# Mutating a minibinder against a Rubrobacter taiwanensis DUF4258 protein

The starting design is a 65-residue minibinder that has no reliably predicted position on its target, a DUF4258 domain-containing protein from Rubrobacter taiwanensis.

Target sequence: MCYTMGMEIDFTIHAAQRMERRDVSEEVILDTILFPDQVEPHPERGVVHYLKAMRFREGRNIRAGRVLRVVVNEEAAPRRVVSLYPDRRVRV

Starting design: MKIALTFAQAEKRIVNAVLRESLSEKEYDRLWDALPDNIGKPGYFIFDEDTNELYFIPASAAQLQ

Backbone model:
Amino acid sequence: MCYTMGMEIDFTIHAAQRMERRDVSEEVILDTILFPDQVEPHPERGVVHYLKAMRFREGRNIRAGRVLRVVVNEEAAPRRVVSLYPDRRVRV
Amino acid sequence: MKIALTFAQAEKRIVNAVLRESLSEKEYDRLWDALPDNIGKPGYFIFDEDTNELYFIPASAAQLQ
Repeated sequence: MCYTMGMEIDFTIHAAQRMERRDVSEEVILDTILFPDQVEPHPERGVVHYLKAMRFREGRNIRAGRVLRVVVNEEAAPRRVVSLYPDRRVRV
Repeated sequence: MKIALTFAQAEKRIVNAVLRESLSEKEYDRLWDALPDNIGKPGYFIFDEDTNELYFIPASAAQLQ
């Protein structure tokens, strides 16, 4: 019936600033976390990277066909988005 | 003091600073931009502990002695 873990995801001040400057919406970030193309755990860095190829241009610096990389700290609850950026090393 | 870091070491250091919210917004922005600007490039980073600045040294320019 109604098991919904409201997956609360918080945004650090730094992540929020980058989203505003790059004109990348919260919806895009959450979509990348929920429906990624690739997940890279980096426990030695304290984060997980979520990667998604963008179908459309997303903000100023994430062209269609490029990979968005969202960096999330998952060591404690709630999970916190630390940063986001295009990743030129990963190709669709 | 200046410290040589790999990309992973640089990222870990900046992630920890972001989570602690220990720096001004300008300082966070300067530190983090160095990572995506140099993603995938061979080389290493120099972190200046006195200024909280991060610089990338590409392998083609590096002079190891």

All structures and effects here come from comparing computer-predicted interfaces, and none is measured. Each variant is built on the running best and compared with it. Mutations are always in the binder, and the residues they contact belong to the target.

## L19I

L19 lies in binder helix 1, with contacts unknown while the pose is uncertain. Isoleucine lowers predicted affinity, so the starting design stays. The variant cannot be placed reliably either, leaving no contacts to explain the drop.

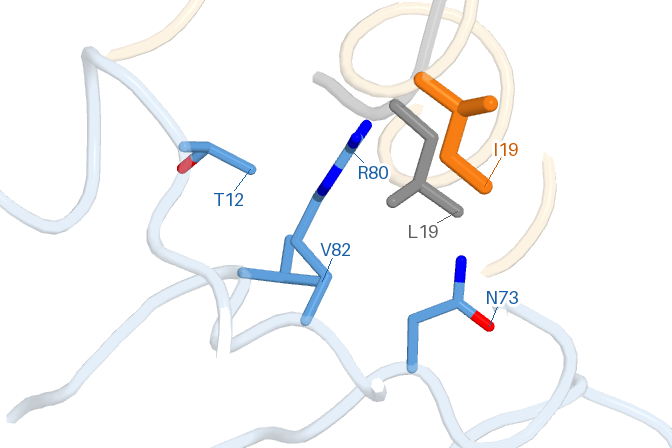
L19I with target T12, N73, R80 and V82, showing the old side chain in gray, the new one in orange and the target's residues in blue. The close-ups each come from a single predicted structure, whose polar contacts are dashed; the text follows the consensus of the predictions, so the two can differ.

## Y28L

Y28, in binder helix 2, likewise has no assignable partner. With leucine, predicted affinity is higher, and this becomes the running best. The binder now takes a definite pose, with L28 against target H14. The smaller side chain may let helix 2 settle where tyrosine was too bulky.

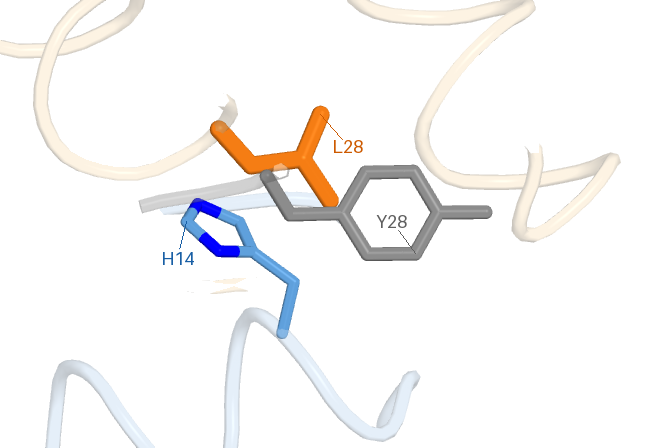
Y28L beside target H14.

## L28K

Lysine replaces the leucine that rests on target H14. Predicted affinity falls, and leucine is kept. K28 still touches H14, but binder E25 loses its hydrogen bond to that histidine and gains contact with target I13. A positive charge may suit this arginine-rich target helix poorly.

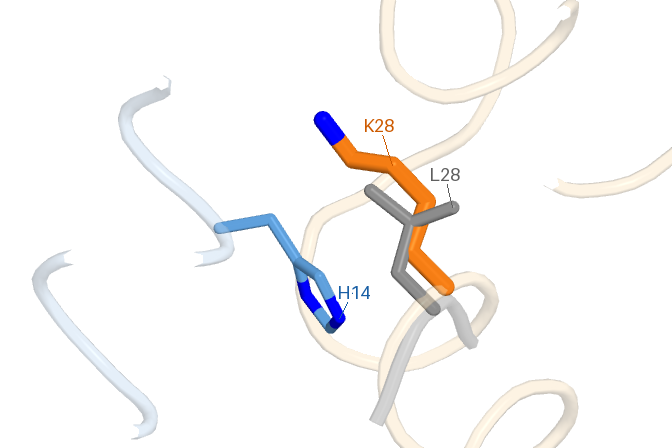
L28K beside target H14.

## V15Q/D37E

V15 in helix 1 sits on the target strand residues V47 and V82, while D37 in helix 2 forms a salt bridge with target R88. The variant has much lower predicted affinity and is dropped. Its pose is uncertain. Polar glutamine on a hydrophobic patch is a plausible cause, though the mutations are not separated.

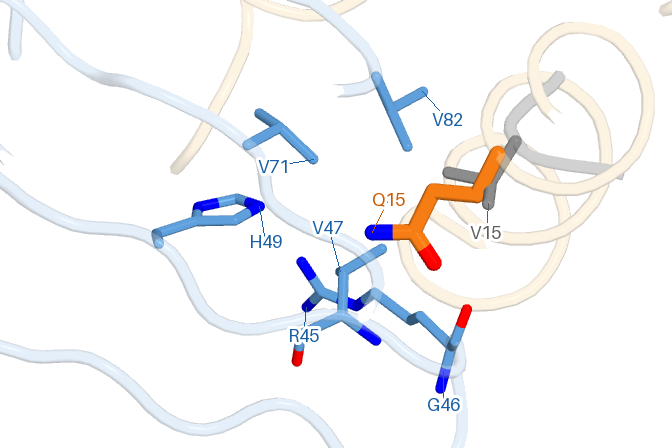
V15Q, laid onto the earlier design's pose, with target R45, V47, H49, V71 and V82.

## V18I/E25H

V18 in helix 1 touches target T12, H14 and V82. E25 in helix 2 lies against target H14 and Q17 and hydrogen-bonds to H14. Predicted affinity rises, and both mutations are carried forward.

I18 keeps the same partners, and H25 meets I13 and Q17. Binder L28 largely leaves H14, and binder D33 loses a salt bridge with target R22. Isoleucine may fill its space better, but either mutation could account for the gain.

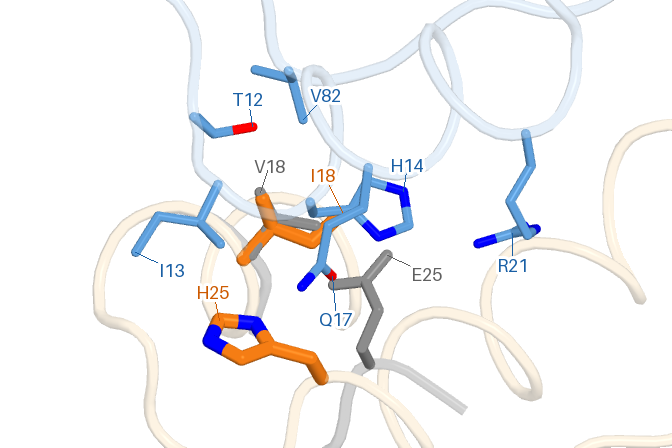
V18I/E25H with target T12, I13, H14, Q17, R21 and V82.

## V15S/L28F

V15 covers target V47 and V82, whereas L28 now only grazes H14. Together these mutations give far lower predicted affinity, and neither is kept. No dependable pose remains. Serine may give up hydrophobic packing, and phenylalanine may bring back the bulk of the original tyrosine; either could be responsible.

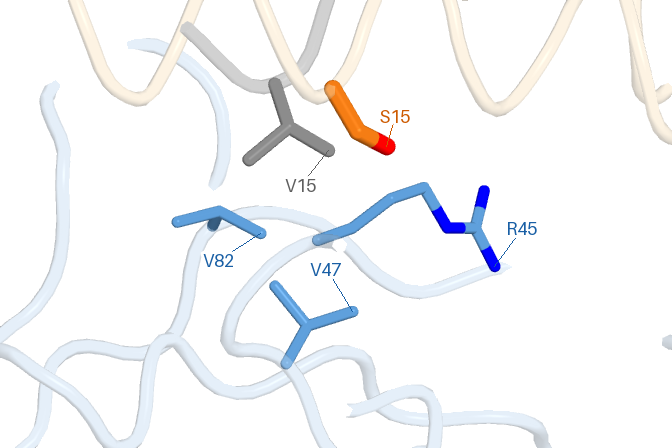
V15S with target R45, V47 and V82.

## I18W

Tryptophan replaces the isoleucine lying among target T12, H14 and V82. Predicted affinity drops sharply, so I18 stays. The binder can no longer be placed with confidence, probably because the large ring does not fit a site that accepts valine and isoleucine.

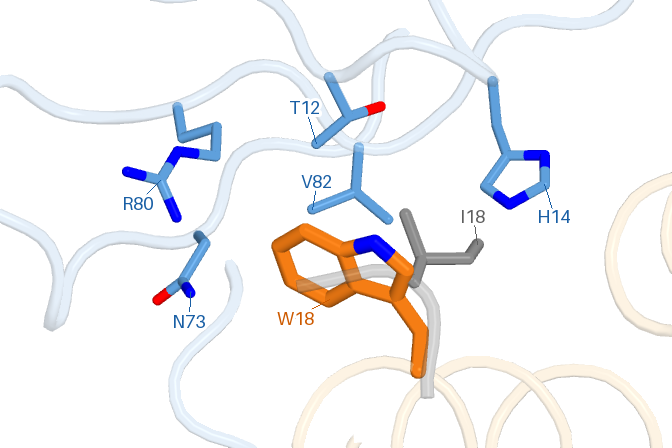
I18W with target T12, H14, N73, R80 and V82.

## V15W/H25M

This variant changes V15, on target V47 and V82, and H25, on target I13 and Q17. It is discarded with much lower predicted affinity, and its pose is unresolved. Every variant so far that replaces V15 fares badly, suggesting a need for a small hydrophobic residue, although each carries a second mutation.

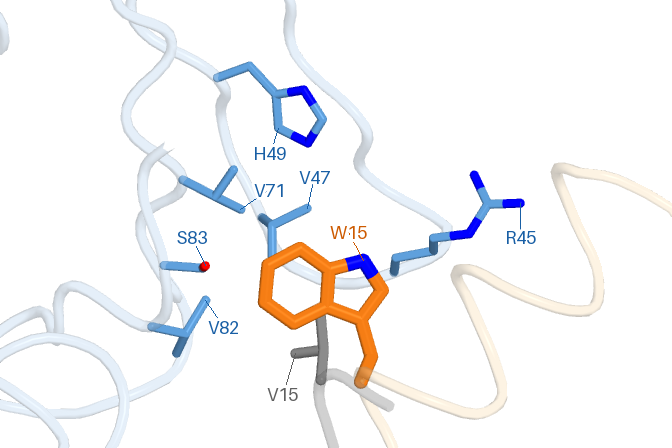
V15W with target R45, V47, H49, V71, V82 and S83.

## L19F

In the running best, L19 nestles against target N73, R80 and V82. Phenylalanine makes predicted affinity far lower and is not kept. The binder again lacks a clear position. Since isoleucine was also unfavorable in the starting design, leucine's shape seems to matter beyond its hydrophobicity.

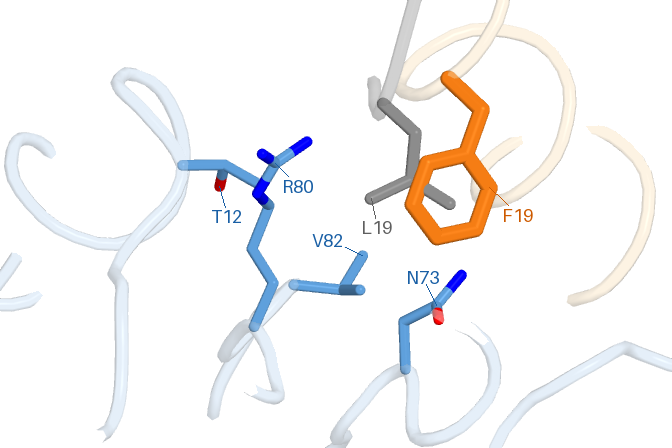
L19F with target T12, N73, R80 and V82.

## W32E

W32 in helix 2 spans target H14, R18, V71, S83 and Y85, and hydrogen-bonds to S83. Predicted affinity is lower with glutamate, so tryptophan remains.

E32 hydrogen-bonds to H14 and S83, forms a salt bridge with R18 and touches Y85. Elsewhere, binder L28, D33 and I39 gain contacts, while V15 leaves target V82. The new polar bonds apparently cannot replace a broad ring packed between the target's helix and strands.

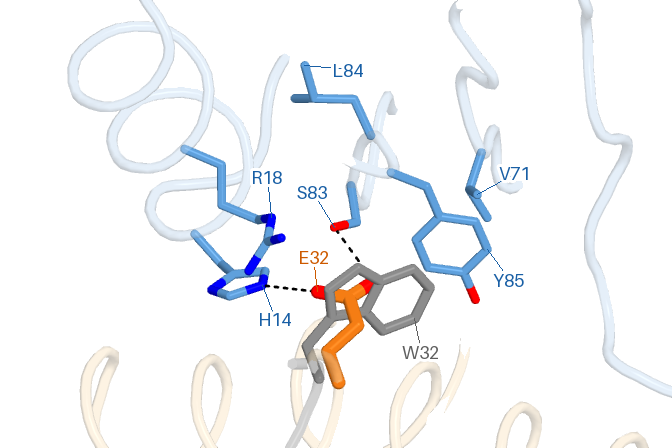
W32E with target H14, R18, V71, S83 and Y85.

## D29E

D29 in helix 2 forms salt bridges with target R18 and R21. Lengthening it to glutamate leaves predicted affinity about the same, and the running best stands. E29 pairs only with R21, which binder D33 now also reaches, and binder F7 loses contact with target R45. The rearranged charge pairs may roughly balance.

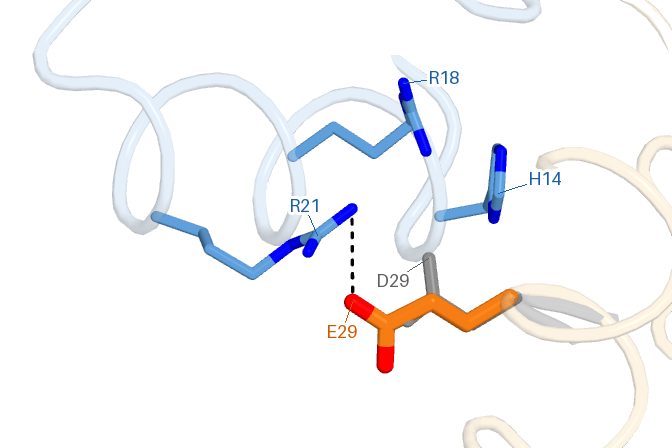
D29E with target H14, R18 and R21.

## D29S

Serine removes the charge that pairs D29 with target R18 and R21. There is little change in predicted affinity, and D29 is retained. S29 hardly reaches the target, but binder D33 again picks up R21. This neighboring acid may compensate, or the original salt bridges may contribute little.

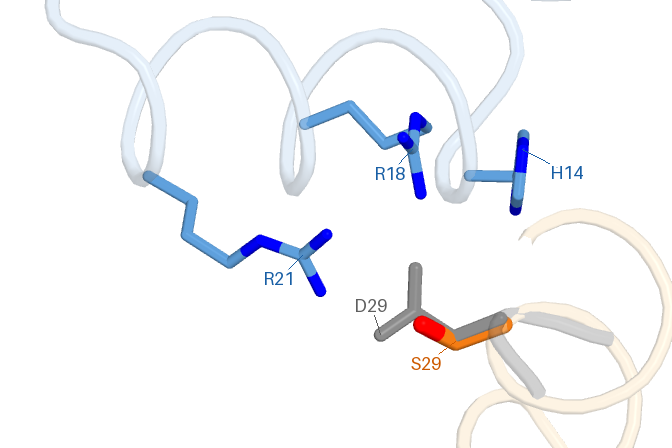
D29S with target H14, R18 and R21.

## P36T

P36 in helix 2 leans on target Y85. Threonine gives higher predicted affinity and joins the running best. T36 also leans on Y85, and binder F7 loses its contact with target R45, so the contacts do not explain the gain. Replacing proline, which lacks a backbone hydrogen-bond donor, may relax the helix.

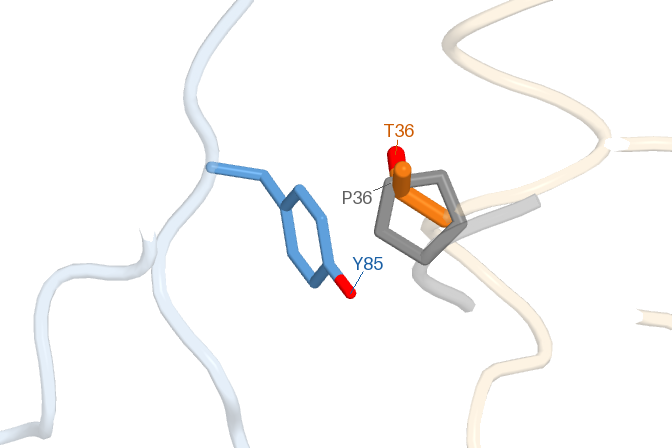
P36T beside target Y85.

## D29E/W32E

Glutamate replaces both D29, paired with target R18 and R21, and W32, lying across H14, R18, V71, S83 and Y85. Predicted affinity goes down, and the pair is set aside.

E29 pairs with R21. E32 pairs with R18 and hydrogen-bonds to H14 and S83, but lacks the packing on V71 and Y85. Binder L19 also loses a backbone hydrogen bond to target R80. The earlier single mutations point to the loss of tryptophan as the likely cause.

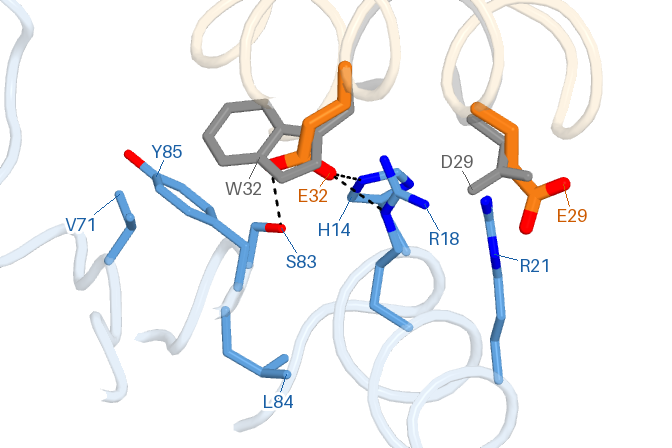
D29E/W32E with target H14, R18, R21, V71, S83 and Y85.

## A8L

A8 in helix 1 sits against target R45. With leucine, predicted affinity is much lower, so alanine stays. Despite its size, L8 scarcely contacts R45, while binder V15 comes off target V47 and binder L19 off target R80. The extra bulk probably shifts helix 1 out of its close fit.

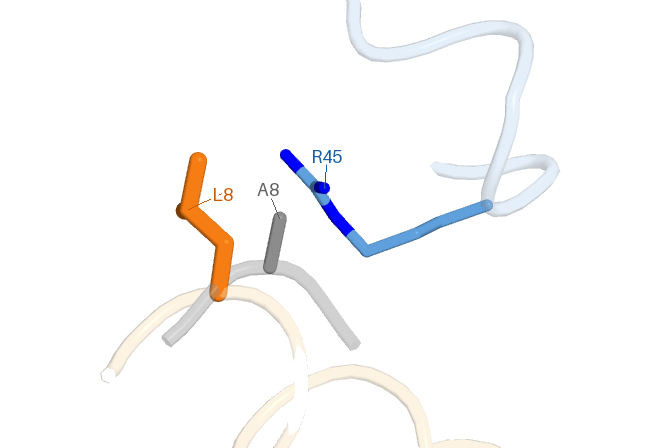
A8L beside target R45.

## H25L/I39E

H25 now touches and hydrogen-bonds to target Q17, and I39, in a binder loop, rests on target Y85 and R89. This variant has higher predicted affinity and becomes the running best.

L25 packs against I13 and H14. E39 forms a salt bridge with R69 and both touches and hydrogen-bonds to Y85, though it lies near the like-charged D87. Binder D37 also pairs with target R88. Hydrophobic packing at 25 or the change in the loop could each help.

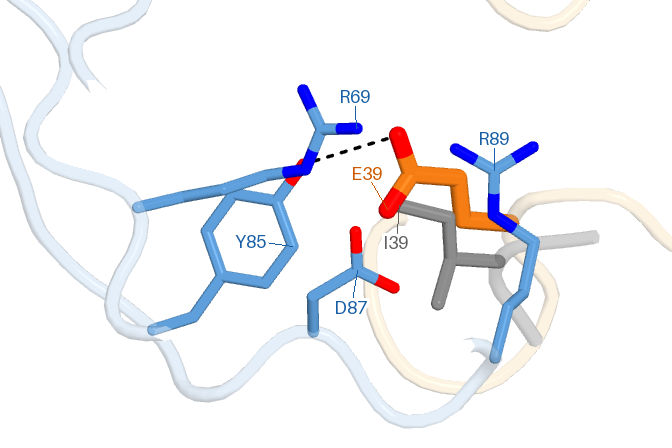
I39E with target R69, Y85, D87 and R89.

## L25I/E39I

Isoleucine replaces both L25, on target I13 and H14, and E39, bonded to target R69 and Y85. The result is lower predicted affinity, and neither mutation is kept.

I25 touches only I13, and I39 only Y85. Binder D37 loses target R88, while W32 gains a hydrogen bond to the backbone of target L84. Poorer packing at 25 or the return of a bulky hydrophobe at 39 may be responsible.

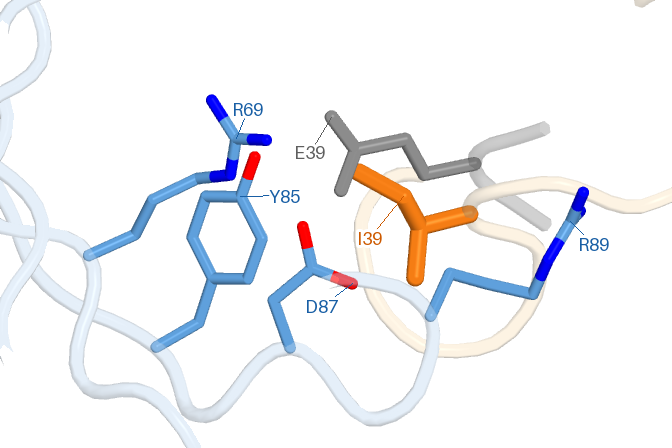
E39I with target R69, Y85, D87 and R89.

## E39A

Alanine trims away the carboxylate that bonds to target R69 and Y85 and lies near D87. Predicted affinity is essentially unchanged, and E39 stays.

A39 only brushes Y85 and R89. Again binder D37 loses R88 and W32 gains the bond to L84. These salt bridges therefore seem to add little overall, perhaps offset by repulsion from D87. That hints that position 25 mattered in the preceding pairs, though a penalty for I39 is also possible.

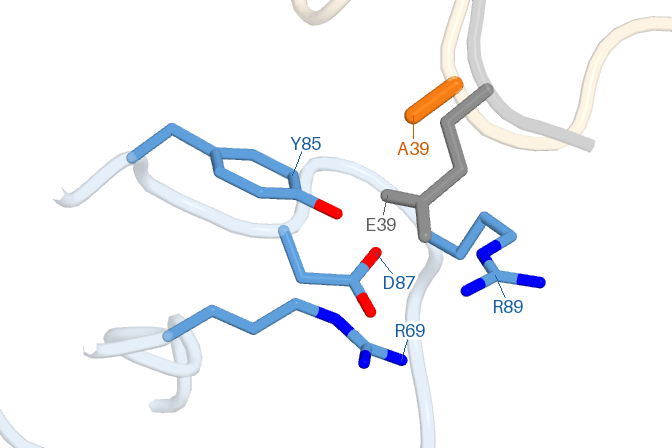
E39A with target R69, Y85, D87 and R89.

## K12R

K12 in helix 1 lies along target R45. Predicted affinity holds about level with arginine, which is not carried forward. R12 touches R45 and G46 and forms a salt bridge with E75, but binder D37 and E39 lose theirs with target R88 and R69. Such charge pairs may simply be worth little here.

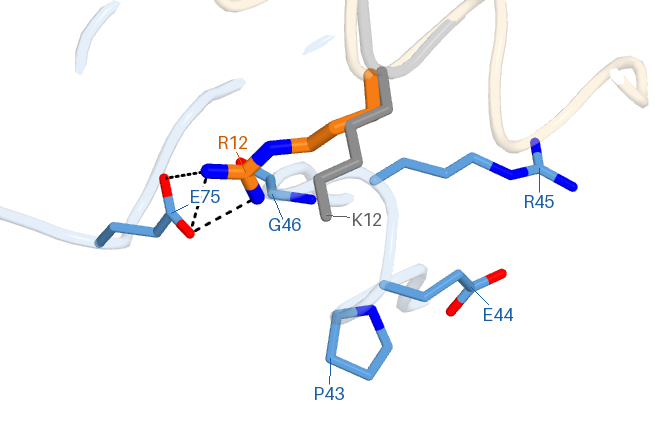
K12R with target P43, E44, R45, G46 and E75.

## The final design: V18I/E25L/Y28L/P36T/I39E

The best design overall is the one reached with H25L/I39E: MKIALTFAQAEKRIVNAILRESLSLKELDRLWDALTDNEGKPGYFIFDEDTNELYFIPASAAQLQ

Its predicted affinity is far higher than that of the starting design, and its interface is modelled with confidence.

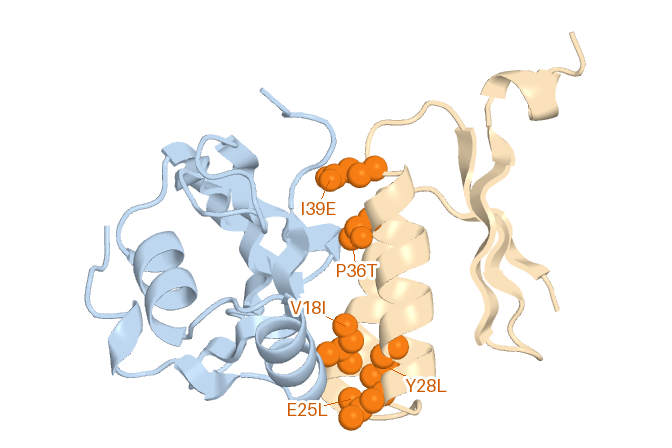
The whole final complex, with the target pale blue, the binder pale orange and side chains that differ from the start as orange spheres.

## What this target wants from a binder

Along binder helix 1, the predictions favor closely fitted aliphatic side chains: alanine at 8 against target R45, valine at 15 on V47 and V82, isoleucine at 18 among T12, H14 and V82, and leucine at 19 against N73, R80 and V82. The preferences for V15, and for I18 over valine, rest on paired mutations. Binder E11 bonds to target R45 and H49, but its contribution is untested.

On helix 2, they favor tryptophan at 32, reaching from target H14 and R18 to V71, S83 and Y85. Leucine is preferred over tyrosine or lysine at 28, and threonine over proline at 36. Leucine at 25, against target I13 and H14, probably helps, although it is never tested alone.

Acidic residues at binder 29, 33, 37 and 39 complement the target's arginines, yet removing the charge at 29 or 39 hardly changes predicted affinity. Fit appears to matter more than added salt bridges. The predictions argue against larger side chains at 8, 18 and 19, probably against polar or bulky ones at 15, and against trading the ring of W32 for a charge pair.